# Side-chain replacements in a nanobody against UPF0102 protein ENL50_10965

The target is UPF0102 protein ENL50_10965 from a Deltaproteobacteria bacterium.

Target sequence: MFFKQKLGEKGEKLARGYLRKKGYRILEERYRTRFGELDLICREGKTIIFVEVRARKLEDGIKVEESIRDRKIEHLVKSAQVWLGRKRLKGFKLRFDLISVNFAIHPPELVHYPGWIQSHLDL

Starting nanobody, numbered sequentially along the chain: QVQLQESGGGLVEAGGSLRLSCLGSGLVSRLLLMGWFRQAPGKEREFVASILWVVGAANYADSVKGRFTISRDNAKNTVYLQMSSLKPEDTAVYYCAGSGFYGGTVWGQGTQVTVSS

The two are predicted to dock like this:
């Protein structure tokens, strides 16, 4: 319990730093909905970016960033709709990014997958 | 994949009403945003209305605010466009569109709406 919670927090901290250096504005952190939690919500220009952060410390070398379940994706999309419904944004594009952080490597390896899910229908 | 089919178009007098339907089939659980667009002869396709599939929050083009209402019925996999106070300038082919985490926009075949004076 404590180890997993601290690892997730460390991963999110690294992701925030990385995204800020990329010029993203952090809008929300750990946004909870009835469908789940969104790790980070960001803005770059007229694009809203929902970021999922996967923090890992591999004990036996298993690659984990490749095991995103369809159910998790559905929960992310549903949670994003809650946030979007409350903000009533117009003229914004939407994007979902994945950031994977591997703490078994020093320094930790961060990989950013921009546009993991993308909508072409403007708000 | 998602497939969309519009229905409910037709001929109606100015001031009248119509309700368009858009039936989704396939992987509809992956939908994020549904919308209606229209294209009049010789004009560019334009946005009419959109709705967030799960939560039902809607947006409208200024030209239709107060006259058109978008809604959805998740149980029937259907999005509706209720059109009231119709004007001749609303005459167009109306297209349903959907987007989700499969990366693209899916379009229906279109349904003709003709508003006569």
């Amino acid at each position: 319990m404590f180890f997993k919670q601290k690892l997730g927090e460390k991963g999110e901290k690294l992701a925030r730093g990385y995204l800020r250096k990329k010029g993203y504005r952090i809008l929300e952190e750990r946004y909870r909905t009835r469908f789940g939690e969104l790790d980070l919500i960001c803005r770059e220009g007229k694009t809203i970016i929902f970021v999922e952060v996967r923090a890992r410390k591999l004990e036996d070398g298993i690659k984990v960033e490749e095991s995103i379940r369809d159910r998790k994706i559905e929960h992310l999309v549903k949670s994003a709709q809650v946030w979007l419904g409350r903000k009533r944004l117009k003229g914004f594009k939407l994007r979902f990014d994945l950031i994977s952080v591997n703490f078994a490597i020093h320094p930790p390896e961060l990989v950013h997958y921009p546009g993991w899910i993308q909508s072409h229908l403007d708000l | 994949q998602v497939q969309l089919q519009e229905s409910g178009g037709g001929l109606v007098e100015a001031g009248g009403s119509l309700r368009l339907s858009c039936l989704g089939s396939g992987l509809v659980s992956r939908l994020l945003l549904m919308g209606w667009f229209r294209q009049a002869p010789g004009k560019e396709r334009e946005f009419v209305a959109s709705i967030l599939w799960v939560v039902g929050a809607a947006n409208y083009a200024d030209s239709v605010k107060g006259r058109f209402t978008i809604s959805r019925d998740n149980a029937k996999n259907t999005v509706y466009l209720q059109m009231s106070s119709l004007k001749p300038e609303d005459t167009a082919v109306y297209y349903c569109a959907g987007s989700g985490f499969y990366g693209g926009t899916v379009w229906g075949q279109g349904t003709q709406v003709t508003v006569s004076s």

All structures and outcomes described here are computed predictions, untested by experiment.

## Round 1: L33I + V55E + S99Y

In the nanobody, Leu33 (CDR1) rests on target Leu121 and Leu123, Val55 (CDR2) meets target Gln81 and Val82, and Ser99 (CDR3) hydrogen-bonds to target Ser119 beside Leu121. Together the replacements are predicted to weaken binding, and they are dropped. No reliable complex emerges, though tyrosine may crowd the space near target Leu121.

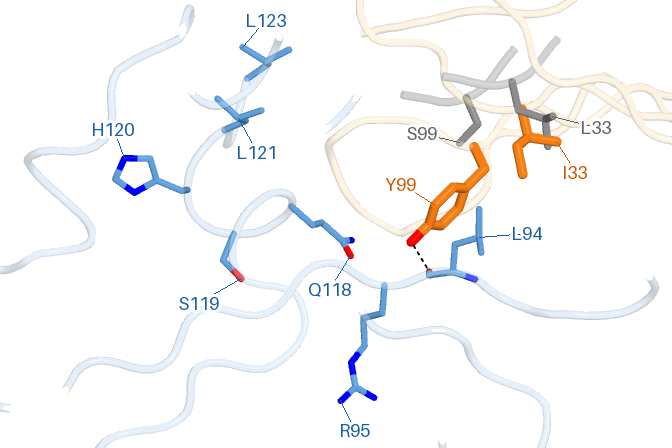
S99Y and L33I near target Ser119, Leu121 and Leu123, with old side chains gray, new ones orange and target residues blue. The close-ups each come from a single predicted structure, whose polar contacts are dashed; the text counts only contacts that most of the models share.

## Round 2: L33P + L52Y + V54I

Leu33 changes alongside two CDR2 residues: Leu52, which lies against target Leu84, and Val54, which contacts target Phe35 and Gln81. The variant is inferior by the score to the starting design. Its placement is uncertain, but proline could distort CDR1, and tyrosine may be too large for position 52.

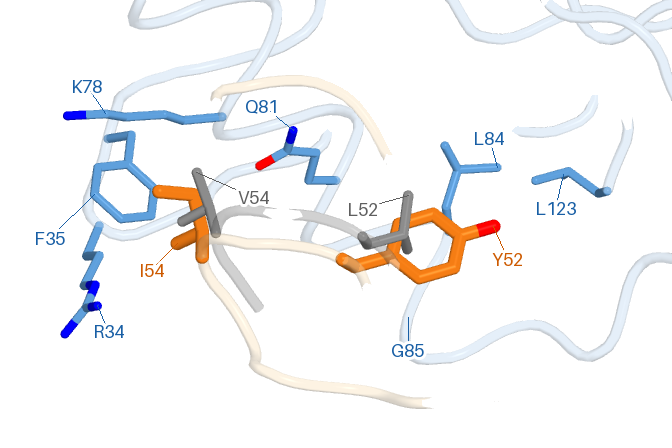
V54I and L52Y with target Phe35, Gln81 and Leu84.

## Round 3: S29R + L32E + T105R

In CDR1, Ser29 hydrogen-bonds to target Glu74, and Leu32 sits among target Val77, Gln81 and Leu94. Thr105 (CDR3) grazes target His120 and Leu121. This combination is expected to reduce affinity. The new contacts are unresolved, although burying glutamate in a largely nonpolar patch is a plausible cost.

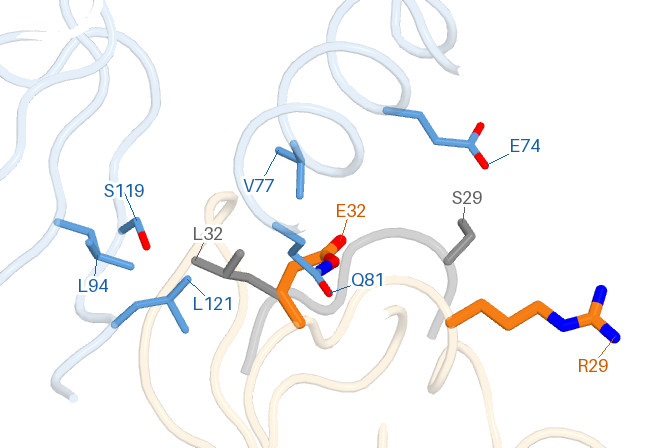
L32E and S29R with target Glu74, Val77, Gln81 and Leu94.

## Round 4: S29T + S99G

The nanobody's Ser29 and Ser99 hydrogen-bond to target Glu74 and Ser119, respectively. Predicted binding is essentially unchanged, so the starting sequence remains the best design so far. Thr29 keeps its bond, whereas Gly99 only brushes target Ser119 and Leu121. The hydrogen bond at position 99 therefore seems dispensable, unless threonine offsets its loss.

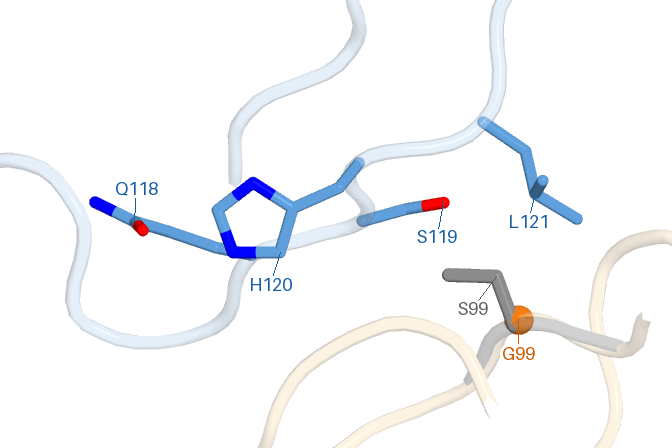
S99G beside target Gln118, Ser119, His120 and Leu121.

## Round 5: L31V + L52F + F101N

Leu31 (CDR1) makes a backbone hydrogen bond to target Gln81, Leu52 meets target Leu84, and Phe101 (CDR3) covers target Ile73, Val77 and Ile117. Replacing all three is expected to hurt. Without a dependable structure the cause is unclear, though an aromatic ring at position 52 is again a suspect.

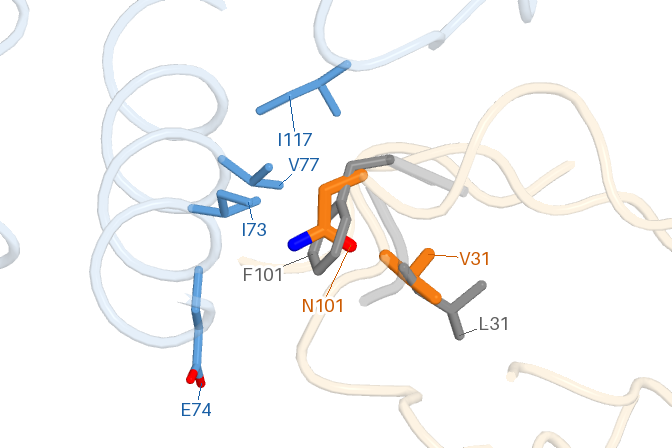
F101N and L31V with target Ile73, Val77 and Ile117.

## Round 6: G35Y + V55Y + F101W + G104Y

Gly35 (CDR1) has no lasting partner, and Gly104 (CDR3) skims target His120. Val55 and Phe101 lean on the target helix, around Val82 and Val77 respectively. By the score, the variant is inferior. It cannot be placed with confidence, perhaps because so many enlarged side chains prevent a close fit.

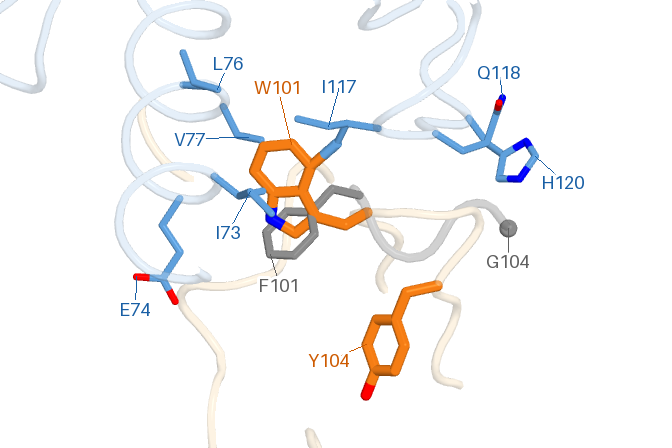
F101W and G104Y with target Ile73, Val77, Ile117 and His120.

## Round 7: L32Y + L33N + W53S

Leu32 and Leu33 cover nonpolar surface around target Val77 and Leu121, while the backbone of Trp53 (CDR2) bonds to target Gln81. These replacements are predicted to weaken binding. The geometry is unsettled, but tyrosine may be too bulky and asparagine too polar to stand in for the leucines.

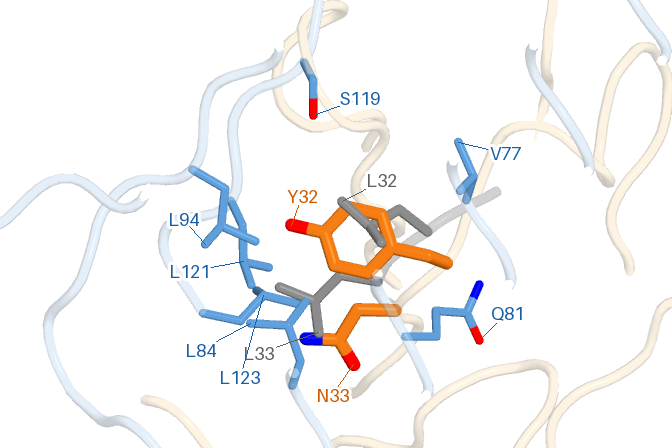
L32Y and L33N with target Val77, Leu94, Leu121 and Leu123.

## Round 8: L33R + G103E

Leu33 contacts target Leu121 and Leu123, and Gly103 (CDR3) lightly touches target Gln118 and His120. The pair is expected to reduce affinity. No trustworthy arrangement results, though charged arginine is probably a poor partner for the target's leucines.

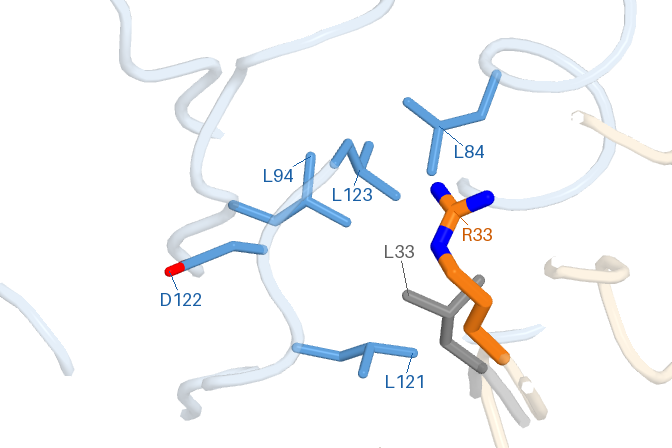
L33R with target Leu121, Asp122 and Leu123.

## Round 9: W53R + V55A + S99L

Trp53 and Val55 both engage target Gln81, and Ser99 bonds to target Ser119. This set is expected to hurt. Its contacts cannot be assigned, but since glycine appears tolerated at position 99, leucine's bulk is a likelier problem there than the lost hydroxyl. Either CDR2 replacement could also be responsible.

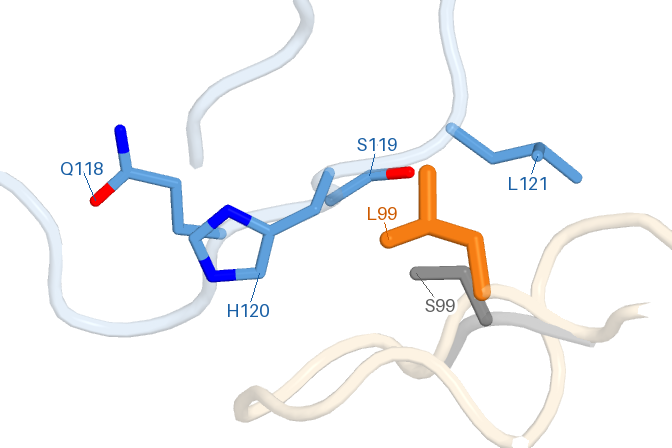
S99L laid onto the earlier design's pose, near target Ser119, His120 and Leu121.

## Round 10: L32K + G35E + A58S + T105V

Leu32 occupies the patch around target Val77, and Gly35 lacks a stable contact. Ala58 (CDR2) just reaches target Arg88, as Thr105 does target His120 and Leu121. The result is inferior by the score, and the starting design still stands. No clear binding mode appears, possibly because charges at positions 32 and 35 are hard to bury.

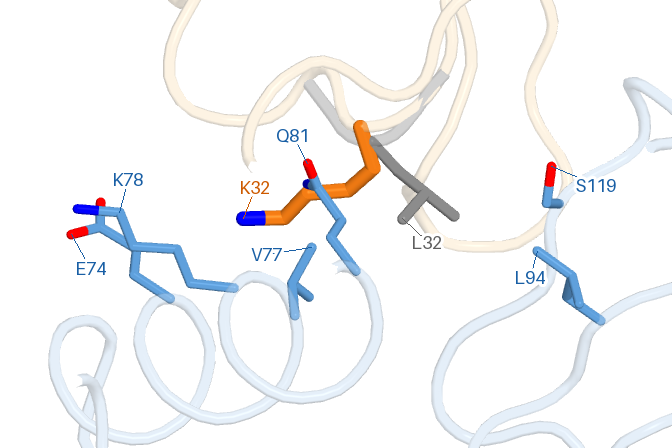
L32K laid onto the earlier design's pose, near target Val77, Gln81 and Leu94.

## Round 11: R30F + L32I + Y102R + T105D

Arg30 (CDR1) forms a salt bridge with target Asp70, and Leu32 contacts target Val77, Gln81 and Leu94. In CDR3, Tyr102 has no steady partner and Thr105 grazes target His120 and Leu121. The combination is predicted to strengthen binding and becomes the best design so far.

Phe30 now lies against target Asp70 and Glu74, while Arg102 takes over the salt bridge. Ile32 stays on target Val77 and Gln81 and reaches Phe96. Asp105 hydrogen-bonds to the backbone of target His120 and Leu121. The gain may come from anchoring that loop while preserving the charge pair, but no replacement can be credited alone.

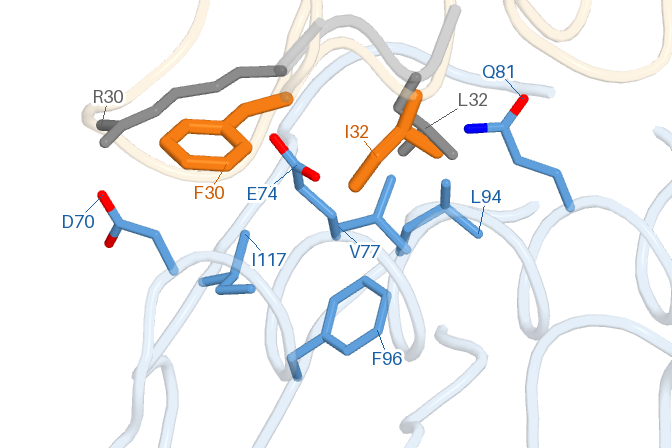
L32I and R30F with target Asp70, Glu74, Val77 and Phe96.

## Round 12: L31M + L52F + A57M

Leu31 bonds through its backbone to target Gln81, Leu52 rests on target Leu84, and Ala57 (CDR2) brushes target Gly85. Relative to the round 11 design, the replacements are expected to reduce affinity sharply. The complex is poorly defined, but larger side chains at positions 52 and 57 could push CDR2 off the helix.

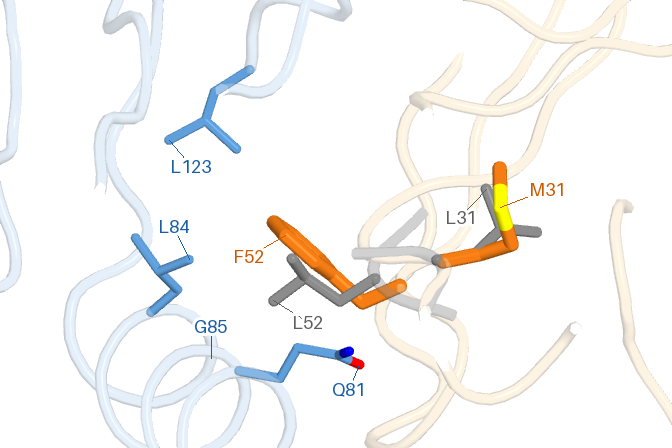
L52F and L31M with target Gln81, Leu84 and Gly85.

## Round 13: S29K + I32N + S50R

Ser29 bonds to target Glu74, Ile32 fits against target Val77, Gln81 and Phe96, and Ser50 (CDR2) scarcely reaches target Leu123. By the score, this variant is far inferior. No convincing interface forms, and a likely reason is that asparagine and arginine bring polar groups to nonpolar surfaces.

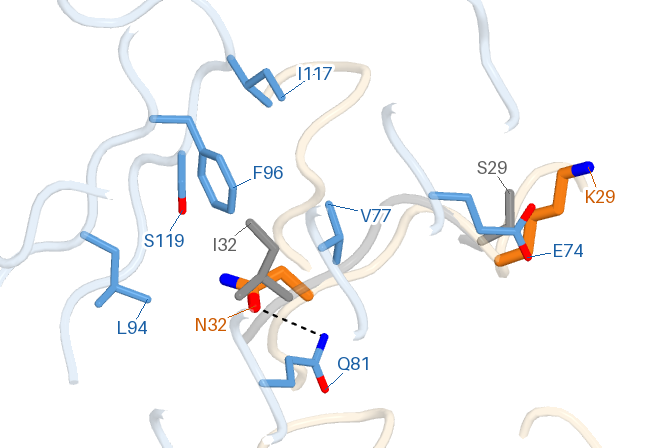
I32N and S29K with target Glu74, Val77 and Phe96.

## Round 14: L31Y + L52Y + V55I + A58E

Leu31, Leu52 and Val55 together engage target Gln81, Val82 and Leu84, with Ala58 at the edge of target Arg88. The set is predicted to weaken binding greatly. Its contacts remain unknown. Every variant with a ring at position 52 has lost ground, which suggests limited room, although other replacements always accompany it.

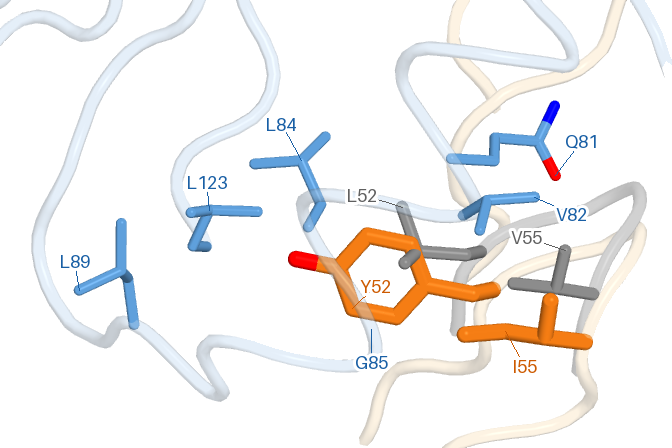
L52Y and V55I with target Gln81, Val82 and Leu84.

## Round 15: I32N + G100P

Ile32 sits on target Val77, Gln81 and Phe96, while Gly100 (CDR3) skims target Ile117 and Gln118. The pair is expected to hurt considerably, leaving the round 11 design in place. The nanobody finds no reliable orientation. Asparagine probably sacrifices nonpolar packing, and proline may restrict the CDR3 backbone.

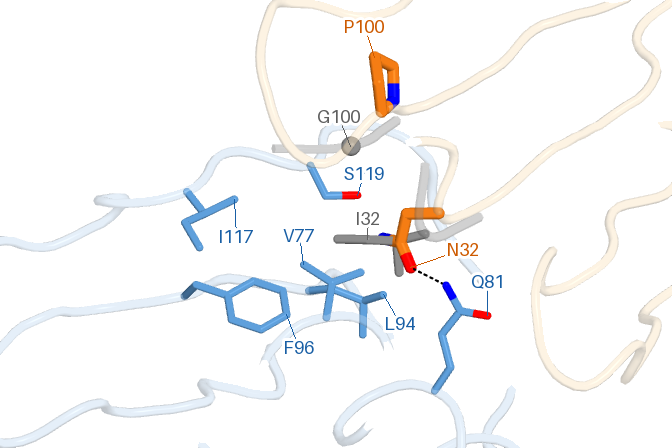
I32N and G100P with target Val77, Phe96 and Ile117.

## Round 16: S50Y + G100T

Both old residues make only glancing contact, Ser50 with target Leu123 and Gly100 with target Ile117 and Gln118. The replacements are expected to enhance affinity substantially, and both are carried forward.

Tyr50 nestles against target Phe92 and Leu123 and hydrogen-bonds to the backbone of target Leu89, whereas Thr100 merely brushes target Ile117. Framework Phe47 now meets target Leu123, and the backbones of Ile32 and Val55 bond to target Gln81. Meanwhile Leu31 loses its bond to that glutamine, Phe30 leaves target Asp70, and Leu33 leaves target Leu121. Tyrosine plausibly fills space that serine leaves empty, though its effect is not separated from that of Thr100.

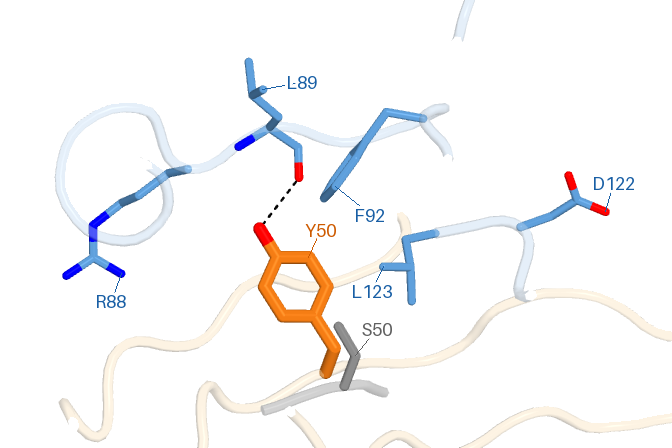
S50Y with target Leu89, Phe92 and Leu123.

## Round 17: L31M + N59I + F101G

Leu31 now only grazes target Gln81. Asn59 (CDR2) bonds to the backbone of target Arg88 and Leu89 and touches Lys90, while Phe101 covers target Ile73, Glu74, Val77 and Ile117. The variant is superior by the score and is retained.

Met31 regains the backbone bond to target Gln81, and Ile59 lies along target Arg88 and Lys90, whose side chains have nonpolar stems. Gly101 keeps only faint contacts, but Phe30 settles onto target Asp70, Ile73 and Glu74, perhaps compensating for the missing ring. L31M also appears in the far inferior round 12 variant, so its own contribution is uncertain.

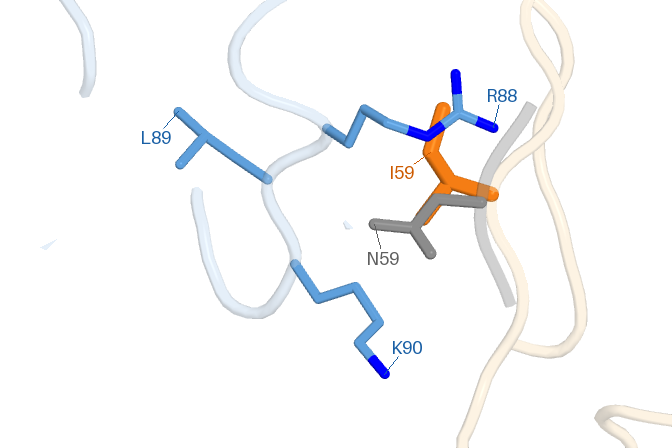
N59I with target Arg88, Leu89 and Lys90.

## The resulting design

The round 17 design is the best overall, far superior to the start by the score and with a confidently predicted interface. It carries R30F + L31M + L32I + S50Y + N59I + G100T + F101G + Y102R + T105D.

Final sequence: QVQLQESGGGLVEAGGSLRLSCLGSGLVSFMILMGWFRQAPGKEREFVAYILWVVGAAIYADSVKGRFTISRDNAKNTVYLQMSSLKPEDTAVYYCAGSTGRGGDVWGQGTQVTVSS

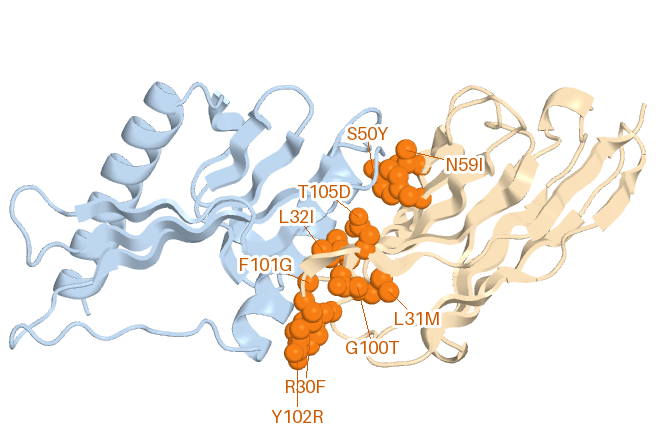
The whole final complex, with the target pale blue, the nanobody pale orange and side chains that differ from the start as orange spheres.

## What the target wants from a binder

Along the target helix, the predictions favor backbone hydrogen bonds from CDR1 and CDR2 to Gln81, surrounded by aliphatic side chains: isoleucine or leucine at nanobody position 32, leucine at 52, and valines at 54 and 55. Near target Asp70, they favor phenylalanine at 30 with a salt-bridging arginine at 102, a setting in which 101 can be glycine.

Against the target's loops, they favor tyrosine at 50, nonpolar residues at 33 and 59, and a hydrogen-bond acceptor such as aspartate at 105. The framework also contributes, with Phe37, Phe47 and Trp107 covering target Leu121 and Leu123, and Asp62 pairing with target Lys90.

Because every round combines replacements, the cautions are inferences. The predictions disfavor polar or charged residues at nanobody positions 32 and 33, aromatic rings at 52, larger side chains at 35 and 99, positive charge at 29 or 50, and proline at 33 or 100.